A loop histidine sits amid the binding site on this target, a histidine phosphatase family protein from Bacillales, with a greasy pocket and charged patches nearby. The binder is a nanobody. Every structure and binding outcome here comes from computation, with nothing measured at the bench.

Target: MGDAITIHLIRHGKTQANTERKYIGHTDEPILPLQPVHIAVQPTIVYGSDLKRCQQTAACYFPQVPYEASADLRELDFGQFEMKTYEQLKDDPHYRKWLANPAQVTPPSGESFQALKERVGHAVQQIITGPGQYTFVVHGGVIRLLLAQFSQQPFEGLHAEHHLLYSCYWSHFSAWKEGERCTSISEVPIMVNDSM

Starting nanobody: EVQVVESGGGLVQPGGSLRLSCAASGFTDDFTTFSFAWYRQAPGNQHERVAIINNHGFALYPDSVKGRFTISRDNAKNTGYLQMNSLKSEDTAVYYCARIDVGFWGPEPIEYWGQGTQVTVSS

This is the structural model for those sequences.
Amino acid sequence: MGDAITIHLIRHGKTQANTERKYIGHTDEPILPLQPVHIAVQPTIVYGSDLKRCQQTAACYFPQVPYEASADLRELDFGQFEMKTYEQLKDDPHYRKWLANPAQVTPPSGESFQALKERVGHAVQQIITGPGQYTFVVHGGVIRLLLAQFSQQPFEGLHAEHHLLYSCYWSHFSAWKEGERCTSISEVPIMVNDSM
Amino acid sequence: EVQVVESGGGLVQPGGSLRLSCAASGFTDDFTTFSFAWYRQAPGNQHERVAIINNHGFALYPDSVKGRFTISRDNAKNTGYLQMNSLKSEDTAVYYCARIDVGFWGPEPIEYWGQGTQVTVSS
Repeated sequence: MGDAITIHLIRHGKTQANTERKYIGHTDEPILPLQPVHIAVQPTIVYGSDLKRCQQTAACYFPQVPYEASADLRELDFGQFEMKTYEQLKDDPHYRKWLANPAQVTPPSGESFQALKERVGHAVQQIITGPGQYTFVVHGGVIRLLLAQFSQQPFEGLHAEHHLLYSCYWSHFSAWKEGERCTSISEVPIMVNDSM
Repeated sequence: EVQVVESGGGLVQPGGSLRLSCAASGFTDDFTTFSFAWYRQAPGNQHERVAIINNHGFALYPDSVKGRFTISRDNAKNTGYLQMNSLKSEDTAVYYCARIDVGFWGPEPIEYWGQGTQVTVSS
């Protein structure tokens, strides 16, 4: 009986903003060139945000697979911090206050951490309705949030790397449905053009 | 002047054990959250991450070393450790420690690397 559930999380391909170390949330920037490679997972459907970088990444990794977009899977809206670097923001008192307490302070004109948790949590609950494997192409903050929830670990201690497949496993769907910690988490490199 | 320094490498027989240490010094507390990670590189291969541990003790391993390697950290000493058991010849590599500073919502993480320590598994 296949009662287990596996959730695969993939961060979208790098954008120009990522390489420039800018905050990018709701800004709809495309990915940089991403060479098609073989990935260890072969989904029948991919879920992700409605932002271009997630759709393009899914098309590169899973070219013949349907993509189901949701605005509720978007990255945090960084508001007035969007498309700015640390150097551009470091003397802004709103930014300093946000850095000191990012879980409780909302970026001006942006989105609170609590609002992100609620919309992403609800989206994932609506998508995952039974046992099986689910594949998401989403954003760095969303992956860290989901890993924090699934592992029951603090958000700030988690990473979401590009070109890495995170896989979370529950031996029974009831365990996931009841909010229990996942049984295991694995990381598998996604093989891309070896530029190094 | 920040510094990451590995120690504990050496020659060991198959089935043996080694414990690597990673001492981090000179860091300020601008970001309070960071991870220690261990990577290895054998001749002709790319770097492979073999363990990572966050500031709360949560650790992840690839399947190639899971069950054999254990990462730990001593926050009071700002030191990370890698216990390597049941060593195989394919574990022969230069092992690098990295400290990875991650802001809560910051830009991409900042990585600070050590110079590497040789581990050789040979009969």

That histidine is target H159. Swaps are always in the nanobody, and each variant is compared with the working design, the best so far. Swaps carry forward only where noted.

## Variant 1

Q: S35 hydrogen-bonds to target H159, G106 grazes target Y23, and E108 forms a salt bridge with target R11. If I introduce S35T, G106Y and E108R, does predicted binding go down?

A: Yes, it drops. Y106 reaches target Y86 and L99, but the H159 bond and R11 bridge disappear. R108 sits near target K14 and R21, where like charges probably repel.

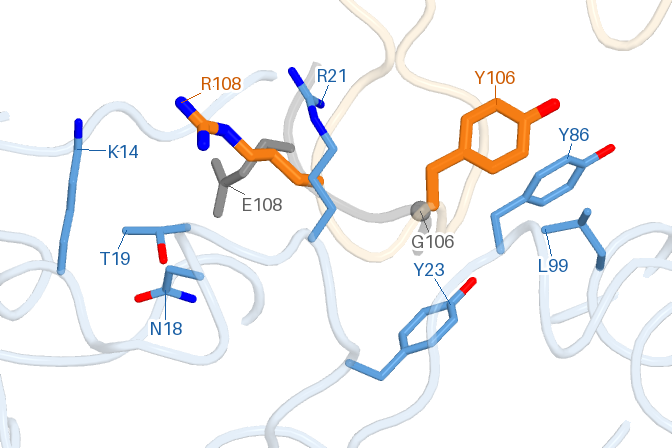
E108R and G106Y near target K14, R21, Y86 and L99, with old side chains gray, new ones orange and target residues blue. These views use one predicted model apiece and draw its polar contacts as dashes; a bond that most other predictions lack is treated as absent in the text.

## Variant 2

Q: S35 bonds to target H159. In CDR2, F58 rests against target S151, Q153 and L158, and L60 against target I185 and E187. Is S35R, F58V and L60G an upgrade or a downgrade?

A: A predicted downgrade, with no reliable pose. Shrinking both CDR2 side chains may remove useful packing.

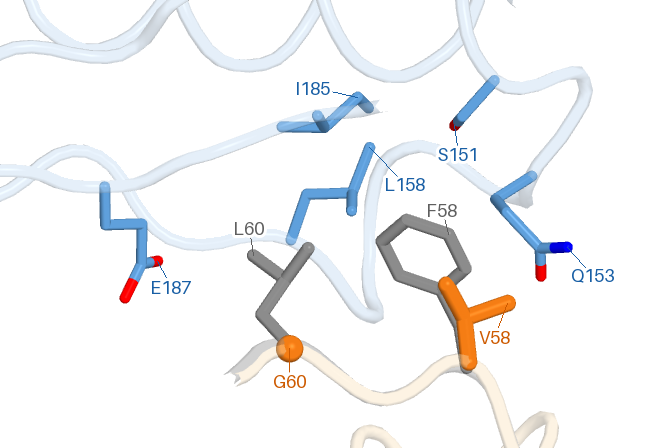
F58V and L60G laid onto the earlier pose, beside target Q153, L158 and I185.

## Variant 3

Q: I100 touches target H159, F104 nestles against target P102, F113 and F155, and E108 pairs with target R11. Do I100D, F104V and E108L make a stronger binder or a weaker one?

A: A much weaker one, by prediction. The pose is uncertain, but losing aromatic packing and a charge pair together is a plausible cause.

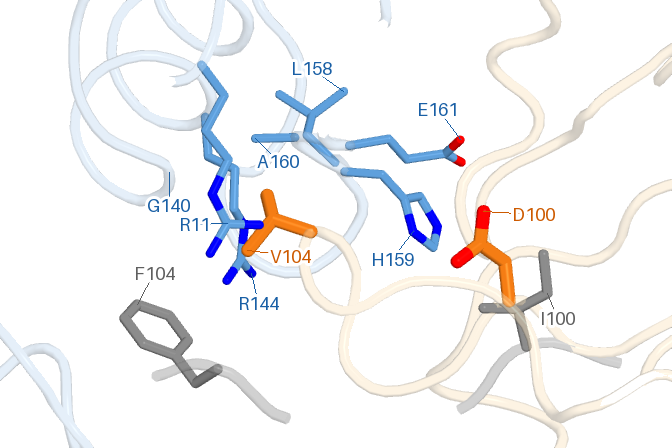
F104V and I100D laid onto the earlier pose, near target R144 and H159.

## Variant 4

Q: S35 bonds to target H159, and E108 to target R11. What is the expected outcome of S35K and E108N?

A: Binding is likely impaired. K35 only brushes the histidine's loop, while N108 hydrogen-bonds to target R11 and H162. Neutral bonds may not repay the lost salt bridge.

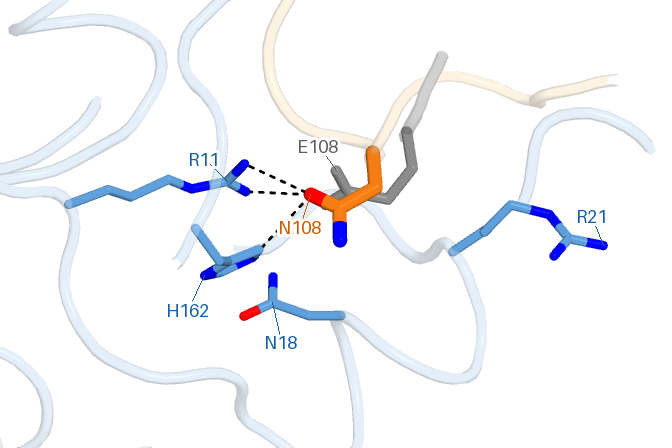
E108N among target R11, N18, R21 and H162.

## Variant 5

Q: V102 touches target H159, W105 fills the pocket lined by target L76, F78, W98, F113, L116 and F155, and E111 has no steady partner. Is the effect of V102L, W105F and E111Y on predicted affinity positive, negative or null?

A: Positive, and all three join the working design. L102 adds packing against target R144, F105 still fits the pocket, and Y111 hydrogen-bonds to target E161. Binder D30 also engages target Y86 and R96. These additions may explain the gain, though no swap is tested alone.

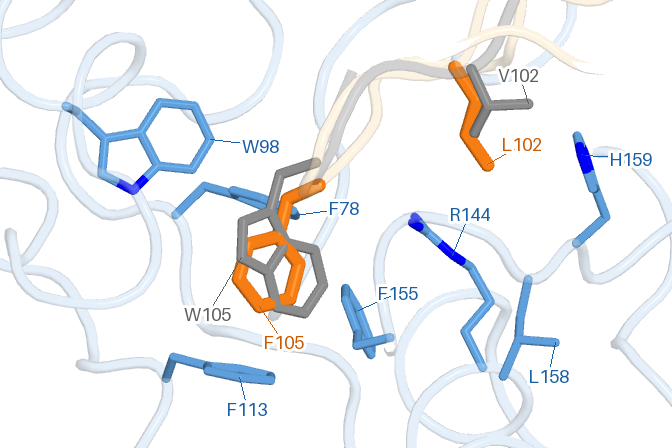
W105F and V102L with target F78, W98, R144 and H159.

## Variant 6

Q: L60 lies against target I185 and E187, while E108 engages target R11, N18 and R21. Are L60H and E108Q likely to strengthen binding?

A: No, they probably weaken it greatly. No dependable pose emerges. Glutamine keeps glutamate's shape without its charge, which may matter, but H60 could also be responsible.

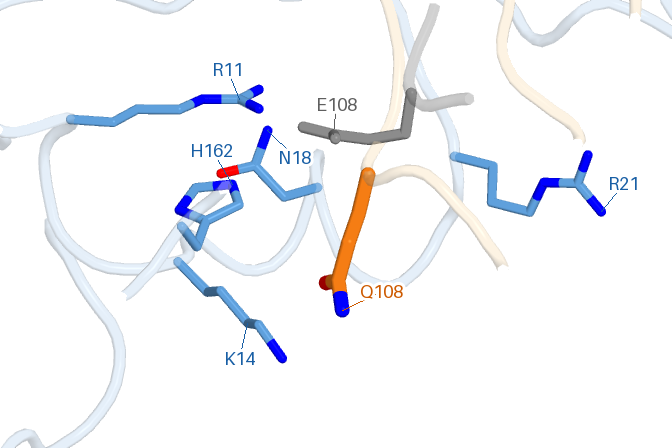
E108Q near target R11, N18 and R21.

## Variant 7

Q: I52 touches target H159, F105 occupies the pocket, and Y111 bonds to target E161. If I introduce I52V, F105H and Y111W, does predicted binding go down?

A: Yes, sharply. V52 loses its contact, and W111 only skims target E161. H105 stays in the pocket but loses target W98 and L116; its polar ring probably suits those greasy walls poorly.

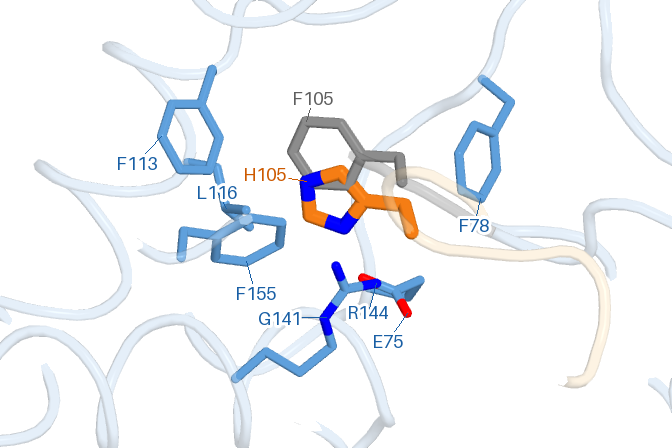
F105H among target F78, F113, L116 and F155.

## Variant 8

Q: D30 hydrogen-bonds to target Y86 and pairs with target R96, while L60 meets target I185 and E187. Is D30F with L60D an upgrade or a downgrade?

A: A large predicted downgrade, without a trustworthy pose. Phenylalanine cannot make the aspartate's polar links, and D60 may repel target E187.

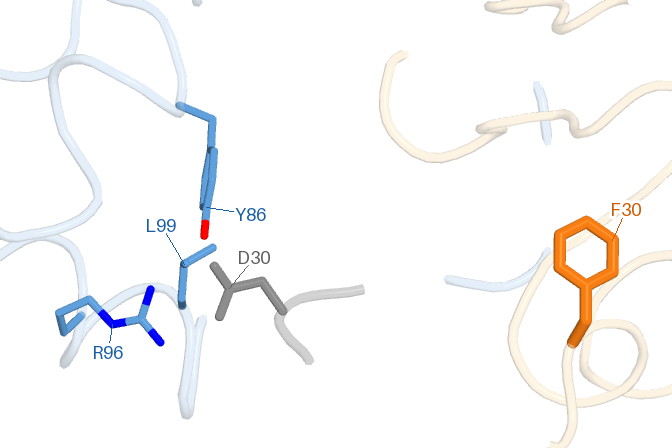
D30F laid onto the earlier pose, beside target Y86, R96 and L99.

## Variant 9

Q: I100 and L102 lean on target H159, L102 also meets target R144, and F105 fills the pocket. Do I100T, L102W and F105I give a stronger binder or a weaker one?

A: A weaker one, as modelled. W102 hydrogen-bonds to target H159 but leaves R144, and T100 loses contact. I105 misses target F113 and L116, suggesting an underfilled pocket.

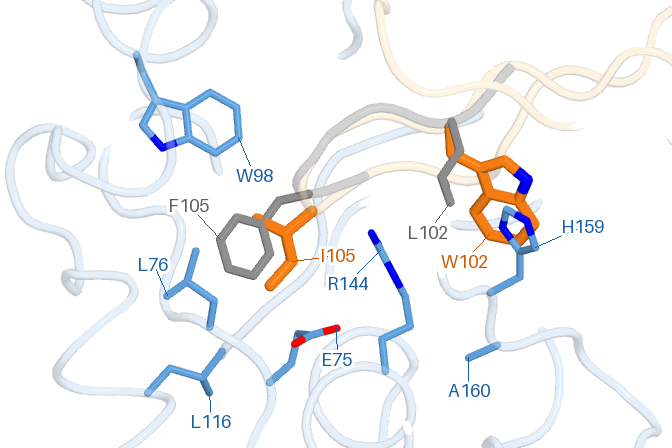
F105I and L102W with target L76, W98, R144 and H159.

## Variant 10

Q: D30 holds target Y86 and R96, F58 covers target S151, Q153 and L158, and I110 touches target R21. What should we expect from D30E, F58P and I110E?

A: Binding is likely much impaired, and the pose is unresolved. Proline removes an aromatic surface and may distort CDR2, though its share of the loss is unknown.

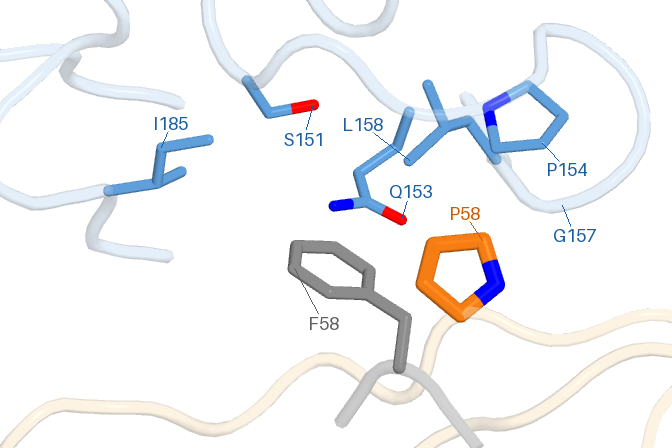
F58P beside target S151, Q153 and L158.

## Variant 11

Q: S35 bonds to target H159, F105 sits in the pocket, and the G106 backbone bonds to target Y23. Is the computed effect of S35K, F105Q and G106Y on affinity positive, negative or null?

A: Strongly negative. K35 keeps a bond to target H159, but Q105 leaves the pocket for target Y86 and L99. The Y23 bond goes, as do binder D30's links to target Y86 and R96. Glutamine is probably too polar for the pocket.

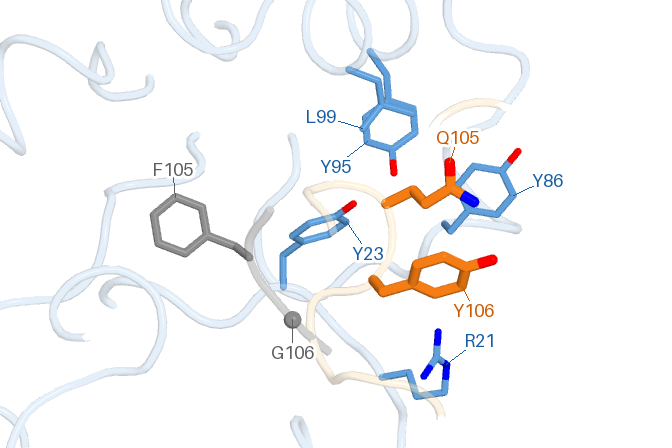
F105Q and G106Y near target Y23, Y86 and L99, with the old binder laid onto the new pose.

## Variant 12

Q: D30 engages target Y86 and R96, F104 contacts target P102, A103, F113, F155 and E156, and P109 grazes target R21. Are D30E, F104L and P109G likely to strengthen binding?

A: No, they probably weaken it a great deal. E30 preserves the polar links, but L104 shifts to target L99 and P102 and loses its backbone bond to target R144. A ring may be needed to seat CDR3, and glycine may loosen the loop.

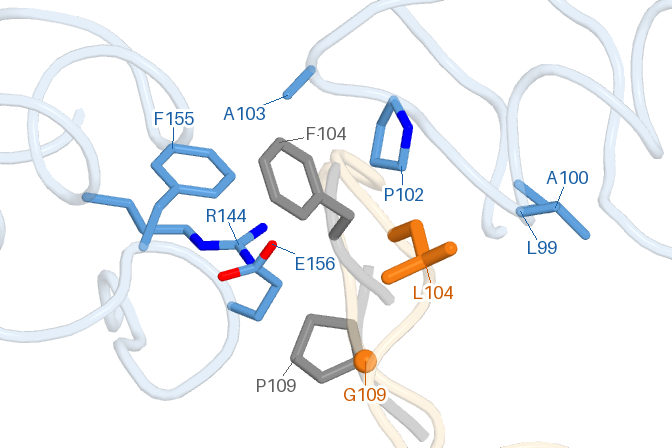
F104L and P109G with target L99, P102, R144 and F155.

## Variant 13

Q: D30 pairs with target R96, P107 rests on target R21 and Y23, and E108 pairs with target R11. If I introduce D30S, P107L and E108T, does predicted binding fall?

A: Yes, steeply. L107 meets target K22 and Y23, and T108 bonds to the backbone of target N18. Both salt bridges vanish, which probably outweighs these new contacts.

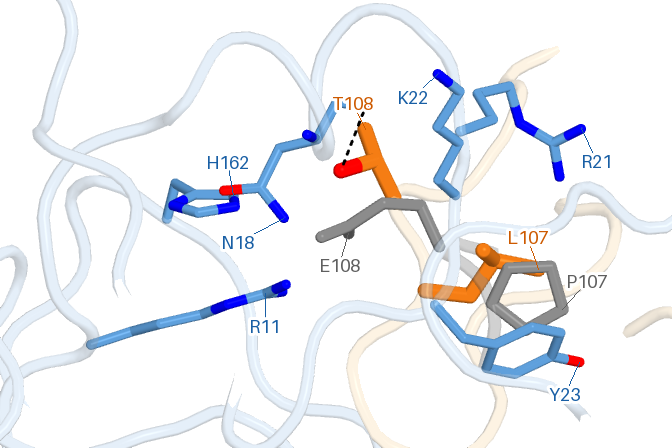
E108T and P107L near target R11, N18, K22 and Y23.

## Variant 14

Q: F58 lies on target S151, Q153 and L158, F105 fills the pocket, and P107 touches target R21 and Y23. Is F58W, F105V and P107K an upgrade or a downgrade?

A: A predicted downgrade. W58 adds target I185, but V105 loses target W98, F113 and L116. Valine seems too small, and K107 brings a likely unwelcome positive charge near target R21.

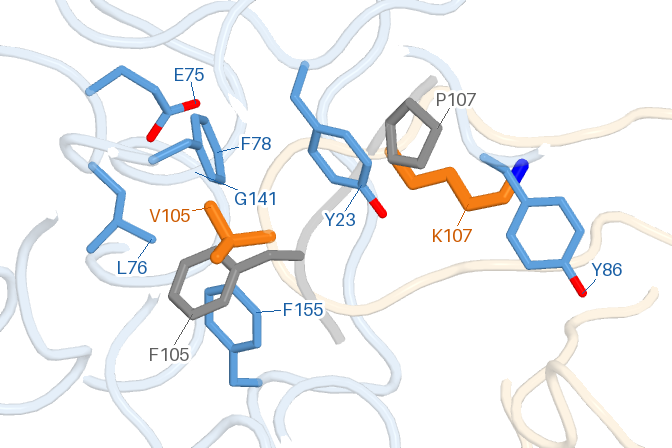
F105V and P107K with target Y23, L76, F78 and F155.

## Variant 15

Q: F104 sits against the target patch around P102, A103 and F155, and I110 touches target R21. Do F104Y and I110Y make a stronger binder or a weaker one?

A: A stronger one, by prediction, so both enter the working design. Y104 keeps the old contacts except target A103. Y110 lies against target R21, which gains a bond to binder P109's backbone. An aromatic ring may suit that arginine, but neither swap is isolated.

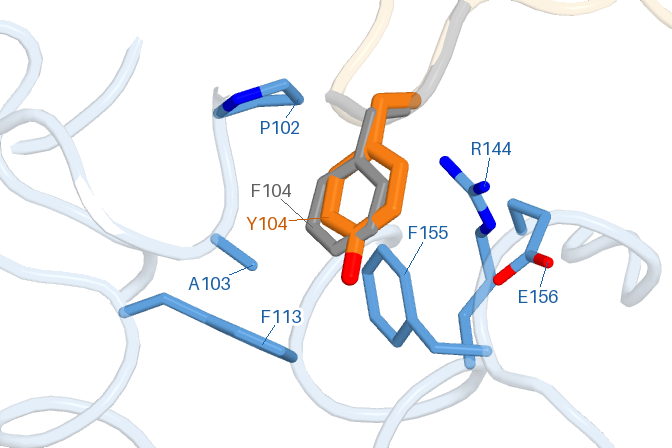
F104Y among target P102, A103, F113 and F155.

## Variant 16

Q: D29 and T32 in CDR1 have no steady partners, while Y104 contacts target P102, F113, F155 and E156. What is the expected outcome of D29P, T32V and Y104F?

A: Binding is likely improved, and all three are kept. F104 regains target A103, while P29 and V32 merely brush target Y86 and E156, respectively. Binder K66 gains a bond to target S186, and binder H56 loses one to target E156. These small shifts do not clearly explain the gain.

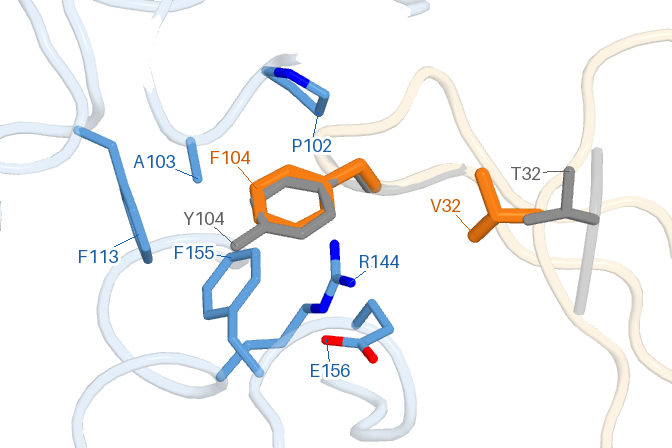
Y104F and T32V near target A103, F155 and E156.

## What this target wants

Variant 16 is the best overall, predicted to bind far better than the start. It carries D29P, T32V, V102L, W105F, I110Y and E111Y.

Final nanobody: EVQVVESGGGLVQPGGSLRLSCAASGFTPDFVTFSFAWYRQAPGNQHERVAIINNHGFALYPDSVKGRFTISRDNAKNTGYLQMNSLKSEDTAVYYCARIDLGFFGPEPYYYWGQGTQVTVSS

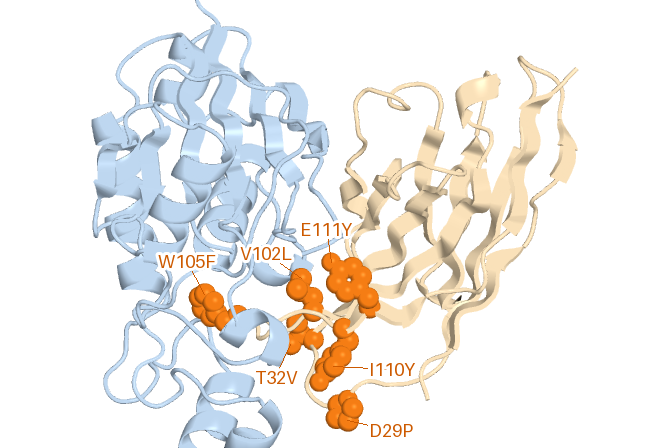
The final complex, with the target pale blue, the binder pale orange and side chains that differ from the start as orange spheres.

Because the swaps come in groups, lessons about single positions are inferences. The predictions favor an aromatic pair in CDR3: phenylalanine or tyrosine at 104, and phenylalanine at 105 in the greasy pocket, where tryptophan also fits. Every variant with an aliphatic residue at either position, or histidine or glutamine at 105, fares worse.

They also favor acids facing the target's arginines, with E108 at target R11 and D30 at target R96. Around target H159, the preferred binder set is a small hydrogen-bonding S35 with hydrophobic I52, I100 and L102. Binder F58 and L60 supply CDR2 packing, while Y110 and Y111 meet target R21 and E161.

The changes to avoid are removing the charge at 108, placing positive side chains near target R21, stripping hydrophobic bulk from CDR2, and leaving the pocket underfilled.